Tuning a nanobody against a sulfur carrier protein

The target is the molybdopterin synthase sulfur carrier subunit of a Chloroflexota bacterium: MSAMRATLQTKVRLFARLAELTGTRETAVEFAEGLTAGQAFALLAGRYPHLNDYEGSVMFAVNAEYVPPEYILQQDDELALIPPVSGGAGAL

The starting nanobody is: EVQLVESGGRLVRTGGSLRLSCAASGFTSGLYIVGWFRQAPGKEREVVAAIYLDIGLPWHADFVKGRFTISRDNAKNTVYLQMNSLKPEDTAVYYCAARDDDDPPDDDDYDYWGQGTQVTVSS

Backbone model:
């Protein structure tokens, strides 16, 4: 089936404080082809407004690699949203 | 109860390579992050690298980027630290540690610790 006939979907994993702010460690985002990791975060921040506290600082990972917010999501990607490392429990 | 056992530490020359292993046993299904720490004589213990077990995502401290690589083998509950381009300042006891939460990996608030393995880098 071509991607243009079905809504693309990616699993989103939320770590640490992001899971606390949303009440879940896992959700999904449905999207049209071309959605970036940063845009997926923005969609989730529309559902969970406290995520906006991490705009610009959240790290993105796909397939065990960090990706920039401009990374274009693919079918079957698993997107991880990770708060910044220096912002954790032992943060500066 | 989780037990962590490090292995692979030895004497190597400057510029050499070494692979450390951390074998986890016991009730490991609740572990989220495994990290490698090191402590040189007279210095504070510092985080070297960590890996999110669930998604396989590595994190490395800036002072080892490009030289050290953390990885895992889920089939054996083993986490590795590949160390390349070793320098005398890498001489330390290296510790494996694990935590049962997914808070940021760069602090030292880990729940389980191994006994350490000595790495010595000679000129």
């Amino acid at each position: 089936m071509s991607a243009m006939r079905a809504t693309l979907q990616t699993k989103v994993r939320l770590f640490a404080r992001l899971a606390e702010l949303t009440g879940t460690r896992e959700t999904a985002v449905e999207f049209a082809e071309g959605l970036t990791a940063g845009q997926a975060f923005a969609l989730l921040a529309g559902r969970y407004p406290h995520l906006n506290d991490y705009e610009g600082s959240v790290m993105f990972a796909v397939n065990a690699e960090y990706v920039p917010p401009e990374y274009i999501l693919q079918q079957d990607d698993e997107l991880a949203l990770i708060p910044p490392v220096s912002g954790g429990a032992g943060a500066l | 109860e989780v037990q962590l056992v490090e292995s692979g530490g030895r004497l190597v020359r400057t510029g050499g390579s070494l692979r450390l292993s951390c074998a986890a046993s016991g009730f490991t299904s609740g572990l989220y992050i495994v990290g490698w720490f090191r402590q040189a004589p007279g210095k504070e213990r510092e985080v070297v690298a960590a890996i999110y077990l669930d998604i396989g995502l590595p994190w490395h401290a800036d002072f080892v980027k490009g030289r050290f690589t953390i990885s895992r083998d889920n089939a054996k509950n083993t986490v590795y630290l590949q160390m390349n381009s070793l320098k005398p300042e890498d001489t330390a006891v290296y510790y494996c540690a694990a935590r049962d939460d997914d808070d940021p990996p760069d602090d030292d608030d880990y729940d389980y610790w191994g006994q350490g393995t000595q790495v010595t880098v000679s000129s």

The site combines target strand residues R13, F15, A61 and I82 with loops bearing A16, R25, A64 to Y66, and V85 to G88. The nanobody meets it with CDR2 and CDR3. Below, target residues are called so, and all others are the binder's, numbered sequentially rather than by an antibody scheme. Every structure and outcome here is computed, not measured. The template is the best design so far.

P105 in CDR3 rests on target V85. What does P105T do?

Result: The modelled interface deteriorates, and proline stays. The pose shifts, T105 finds no steady partner, and D102 loses target F15 and A16. Proline may help shape this version of the loop.

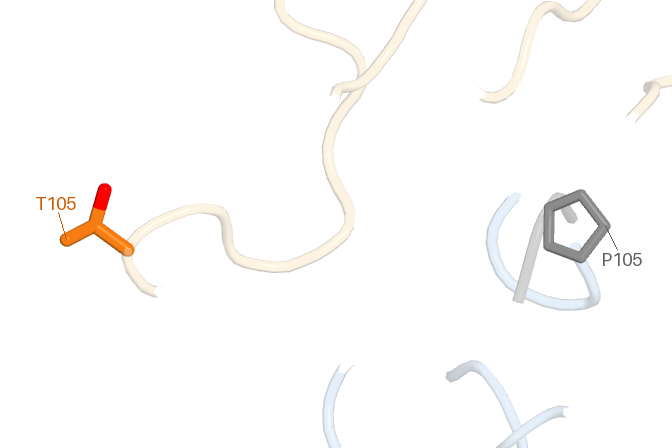
P105T, with the old binder laid onto the new pose; old side chains are gray, new ones orange and target residues, where drawn, blue. These views use one predicted model apiece and draw its polar contacts as dashes; the description keeps to bonds found in a majority of the models.

Y32 in CDR1 grazes target R25. How does Y32E fare?

Result: It is predicted to be neutral and is not kept. E32 forms a salt bridge with target R25 and a hydrogen bond to the target A16 backbone, but in a different pose, which may offset these gains.

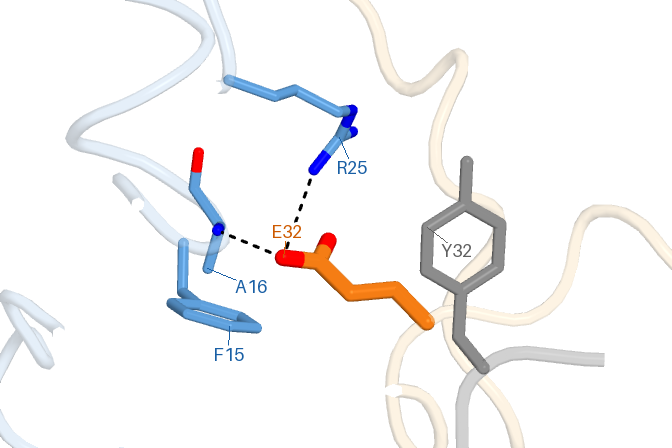
Y32E with target F15, A16 and R25.

V34 in CDR1 has no steady target contact. Does V34M matter?

Result: The variant comes out ahead in the prediction and becomes the template. M34 makes no steady contact either, so contacts do not explain the gain.

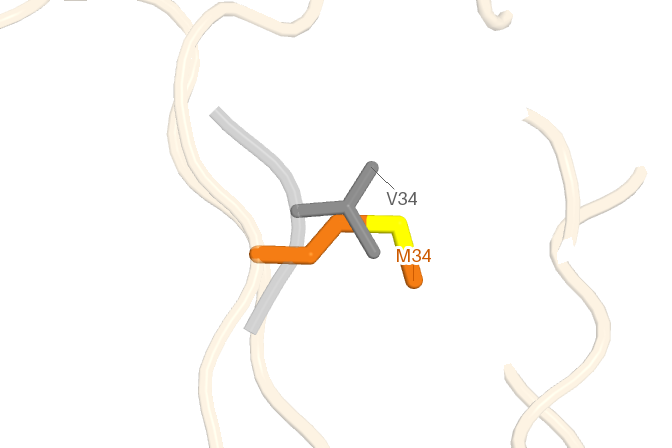
The V34M edit.

Y32 skims target R25, while D103 in CDR3 lies near the like-charged target E20. What about Y32R with D103E?

Result: This is a better predicted binder, and both edits carry forward. The contacts offer no reason, since R32 and E103 both sit near like charges.

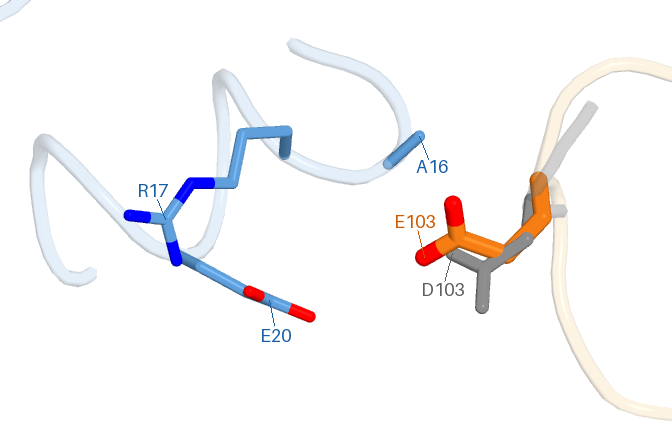
D103E with target A16, R17 and E20.

In CDR2, D54 pairs with target R13 and W59 covers target V85. D102 touches target F15, bonds to the target A16 backbone and pairs with target R25. What follows from D54E, W59V and D102Y?

Result: The modelled interface deteriorates sharply, and the template stands. No reliable pose emerges. Disturbing two salt bridges and an aromatic contact may be too much, though no single edit can be blamed.

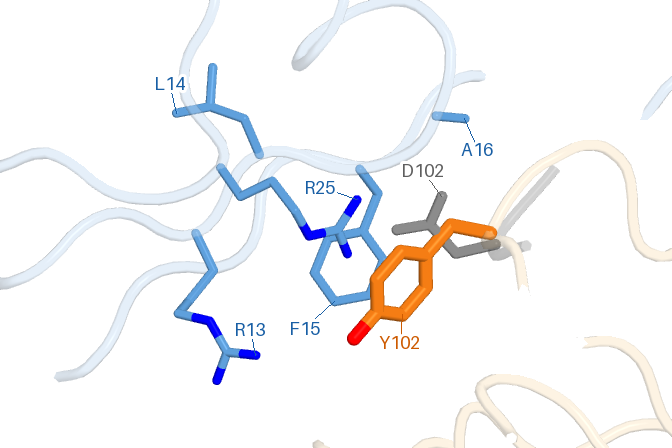
D102Y, laid onto the earlier pose, with target R13, F15, A16 and R25.

G56 brushes target A64, and E103 neighbours target E20. D106 lies against target V85 and hydrogen-bonds to target S86 and G87. How do G56T, E103M and D106E fare?

Result: They come out far behind in the prediction and are dropped. T56 still brushes target A64 and M103 meets target A16, but E106 lacks the aspartate's hydrogen bonds, plausibly part of the cost.

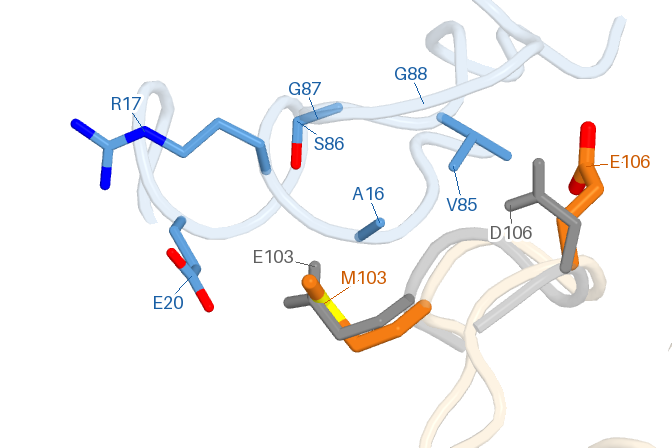
D106E and E103M with target A16, E20 and V85 to G88.

D107 in CDR3 has no steady partner on the target. What does D107N change?

Result: The prediction is essentially level, so D107 stays. N107 also lacks a partner, suggesting that this charge matters little here.

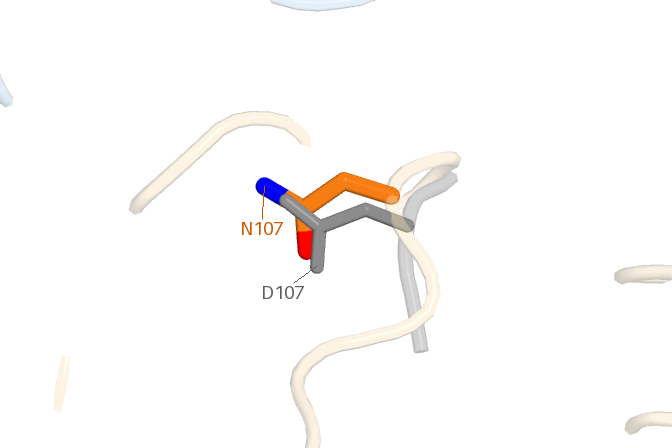
The D107N edit.

Y52 in CDR2 leans on target F15. What happens with Y52E?

Result: It is predicted to be strongly deleterious and is discarded. E52 touches target F15 and L92, but the pose shifts and W59 leaves target V85. A carboxylate probably suits this nonpolar patch less than a ring does.

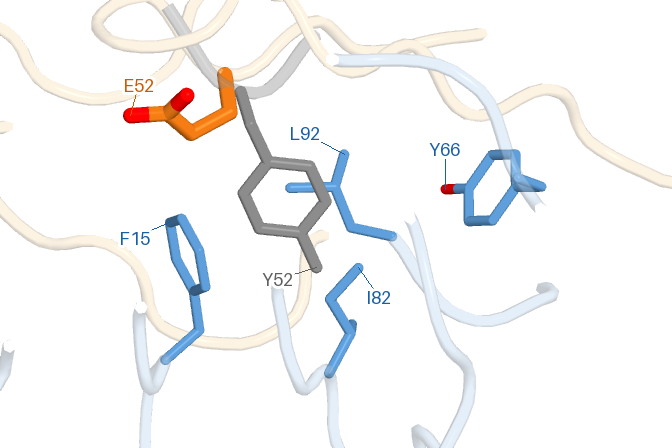
Y52E with target F15, Y66, I82 and L92.

G56 lightly touches target A64, and L57 nestles among target A61, A64, E65 and Y66. What do G56P and L57Y do?

Result: The variant is a much poorer predicted binder, leaving the template unchanged. Y57 reaches target A80 and I82, and P56 has no steady contact. In the shifted pose, Y52 loses target F15 and D54 loses target R13. The larger ring or stiffer backbone may displace CDR2.

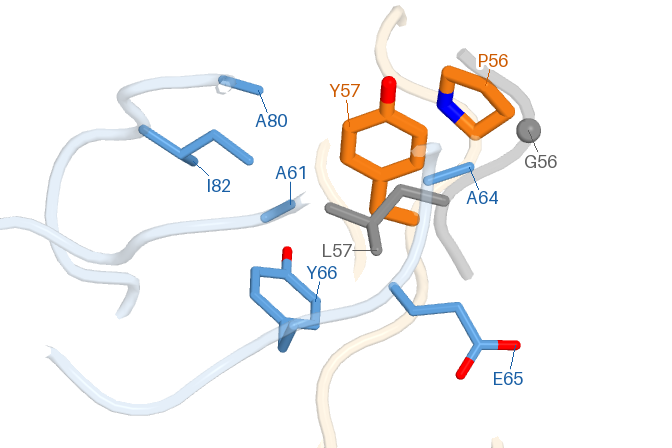
L57Y and G56P with target A61, A64, Y66, A80 and I82.

D54 pairs with target R13, L57 sits between target A61 and Y66, and P58 grazes target A64 and Y66. What about D54T, L57Y and P58I?

Result: The set falls far behind in the prediction and is dropped. Its pose is too uncertain to interpret. Losing the acid, enlarging L57 or freeing the backbone could each contribute.

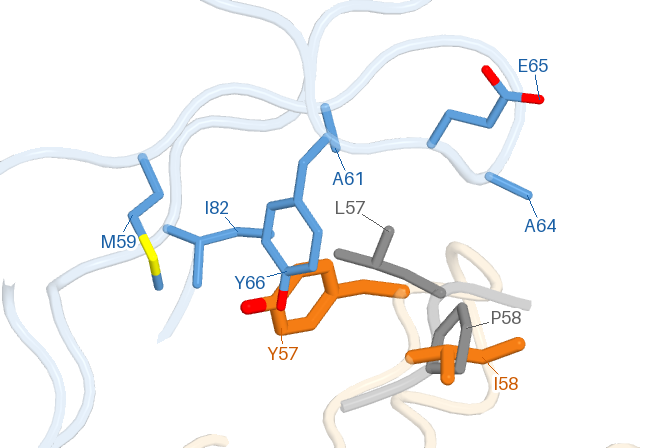
L57Y and P58I, laid onto the earlier pose, with target A61, A64, Y66 and I82.

D106 hydrogen-bonds to target S86 and G87. What does D106E do alone?

Result: The modelled interface deteriorates, so aspartate remains. E106 touches target V85 without those bonds, and W59 loses its contact there. The extra methylene probably carries the carboxylate out of position.

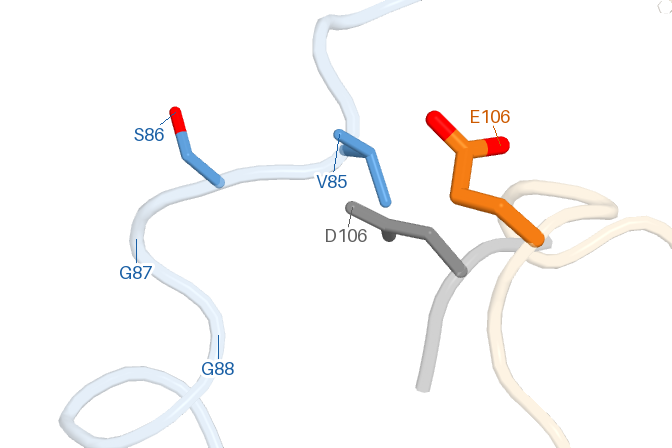
D106E with target V85 to G88.

R32 faces the like-charged target R25. P104 rests on target V85, which P105 now only skims. How do R32E, P104L and P105T fare?

Result: The modelled interface improves, and all three enter the template. E32 pairs with target R25, L104 covers target V85, and both L104 and T105 bond to the target S86 backbone, while D106 gives up bonds to that serine. E32 and T105 did not help singly in the starting design, so context seems to matter. Replacing both prolines may let CDR3 lie along the target's tail.

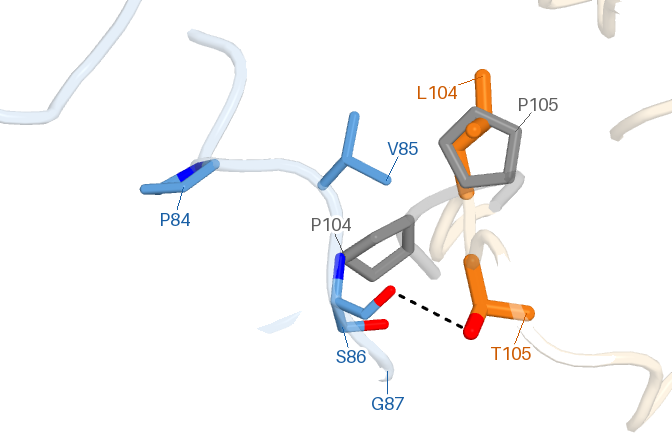
P104L and P105T with target P84 to G87.

W59 covers target V85, T105 bonds to target S86, and D107 brushes target G87. What follows from W59I, T105L and D107N?

Result: Together they are predicted to be highly deleterious, and none is kept. I59 touches target M59, V85 and L92, but the pose shifts, L105 has no steady partner, and D102 loses target F15, A16 and R25. These losses probably outweigh the new packing.

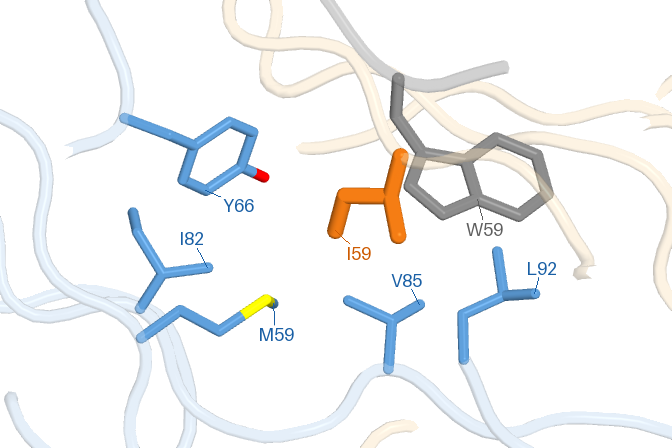
W59I with target M59, V85 and L92.

D54 pairs with target R13, while T105 and D107 lie by target S86 and G87. What about D54Q, T105Q and D107L?

Result: This is a far poorer predicted binder, and the template holds. The pose shifts and L107 reaches target V85, but Q54 merely grazes target R13, and positions 104 and 105 lose bonds to target S86. The missing polar contacts are a likely cause.

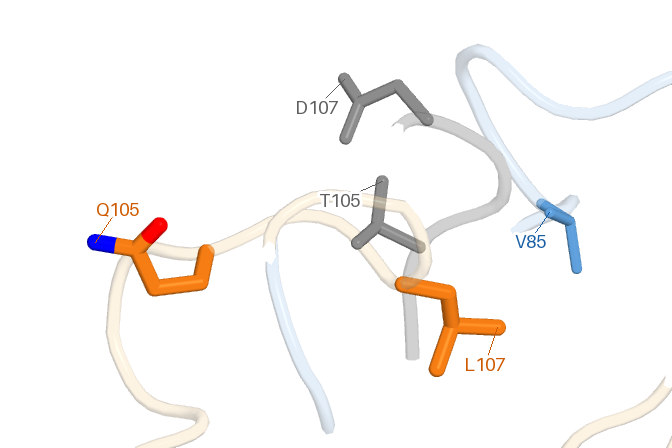
T105Q and D107L with target V85, the old binder laid onto the new pose.

I55 in CDR2 presses against target F15. What does I55P do?

Result: The modelled interface deteriorates greatly, and isoleucine stays. P55 meets target A64 instead, in a different pose. Proline probably both uncovers the target's ring and constrains CDR2.

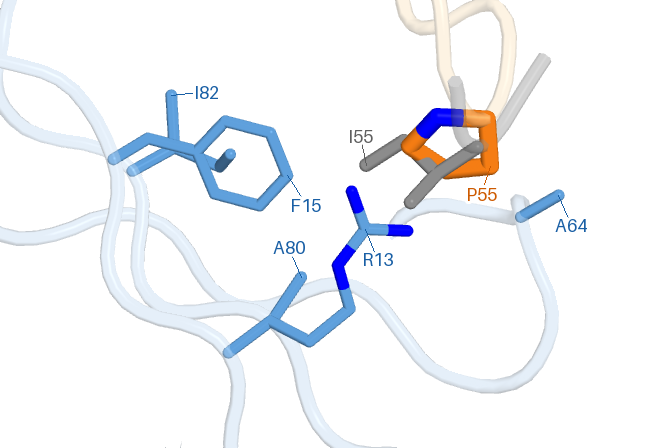
I55P with target R13, F15, A64, A80 and I82.

G30 in CDR1 and D108 in CDR3 have no steady target contacts. D106 now touches target V85 and bonds to the backbone of target S86, G88 and A89. How do G30S, D106T and D108T fare?

Result: They are predicted to be beneficial and are kept. T106 bonds only to target S86, while S30 and T108 have no steady partners, so contacts do not explain the gain. Less crowding of negative charge in CDR3 is one possibility.

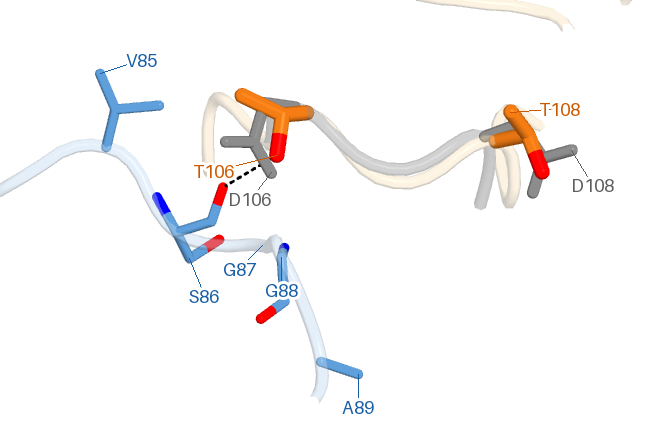
D106T and D108T with target V85 to A89.

The best design, far ahead of the start in the prediction, carries G30S, Y32E, V34M, D103E, P104L, P105T, D106T and D108T: EVQLVESGGRLVRTGGSLRLSCAASGFTSSLEIMGWFRQAPGKEREVVAAIYLDIGLPWHADFVKGRFTISRDNAKNTVYLQMNSLKPEDTAVYYCAARDDDELTTDTDYDYWGQGTQVTVSS

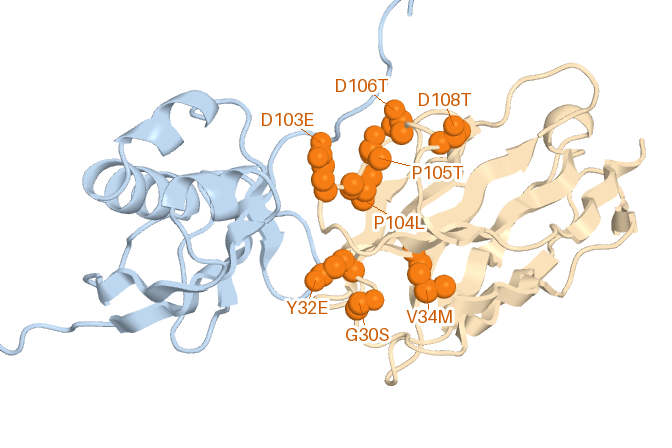
The final complex, with the target pale blue, the binder pale orange and changed side chains as orange spheres.

The predictions favor keeping CDR2 intact: aromatic Y52 and aliphatic I55 on target F15, L57 among target A61, Y66 and I82, the P58 backbone bonded to target Y66, and W59 on target V85. Acids flank this nonpolar core, with D54 facing target R13 and both D102 and E32 facing target R25, although glutamate at 32 brings no predicted gain alone.

Along the target's tail, they favor nonpolar L104 on target V85 and small hydrogen-bonding residues at 105 and 106 beside target S86, with the caution that these edits arrive in groups. They disfavor glutamate at 52 or 106 and proline at 55. Combinations that replace D54 or W59, or put tyrosine at 57, also fall far behind, and new contacts do not rescue variants that dislodge the existing anchors.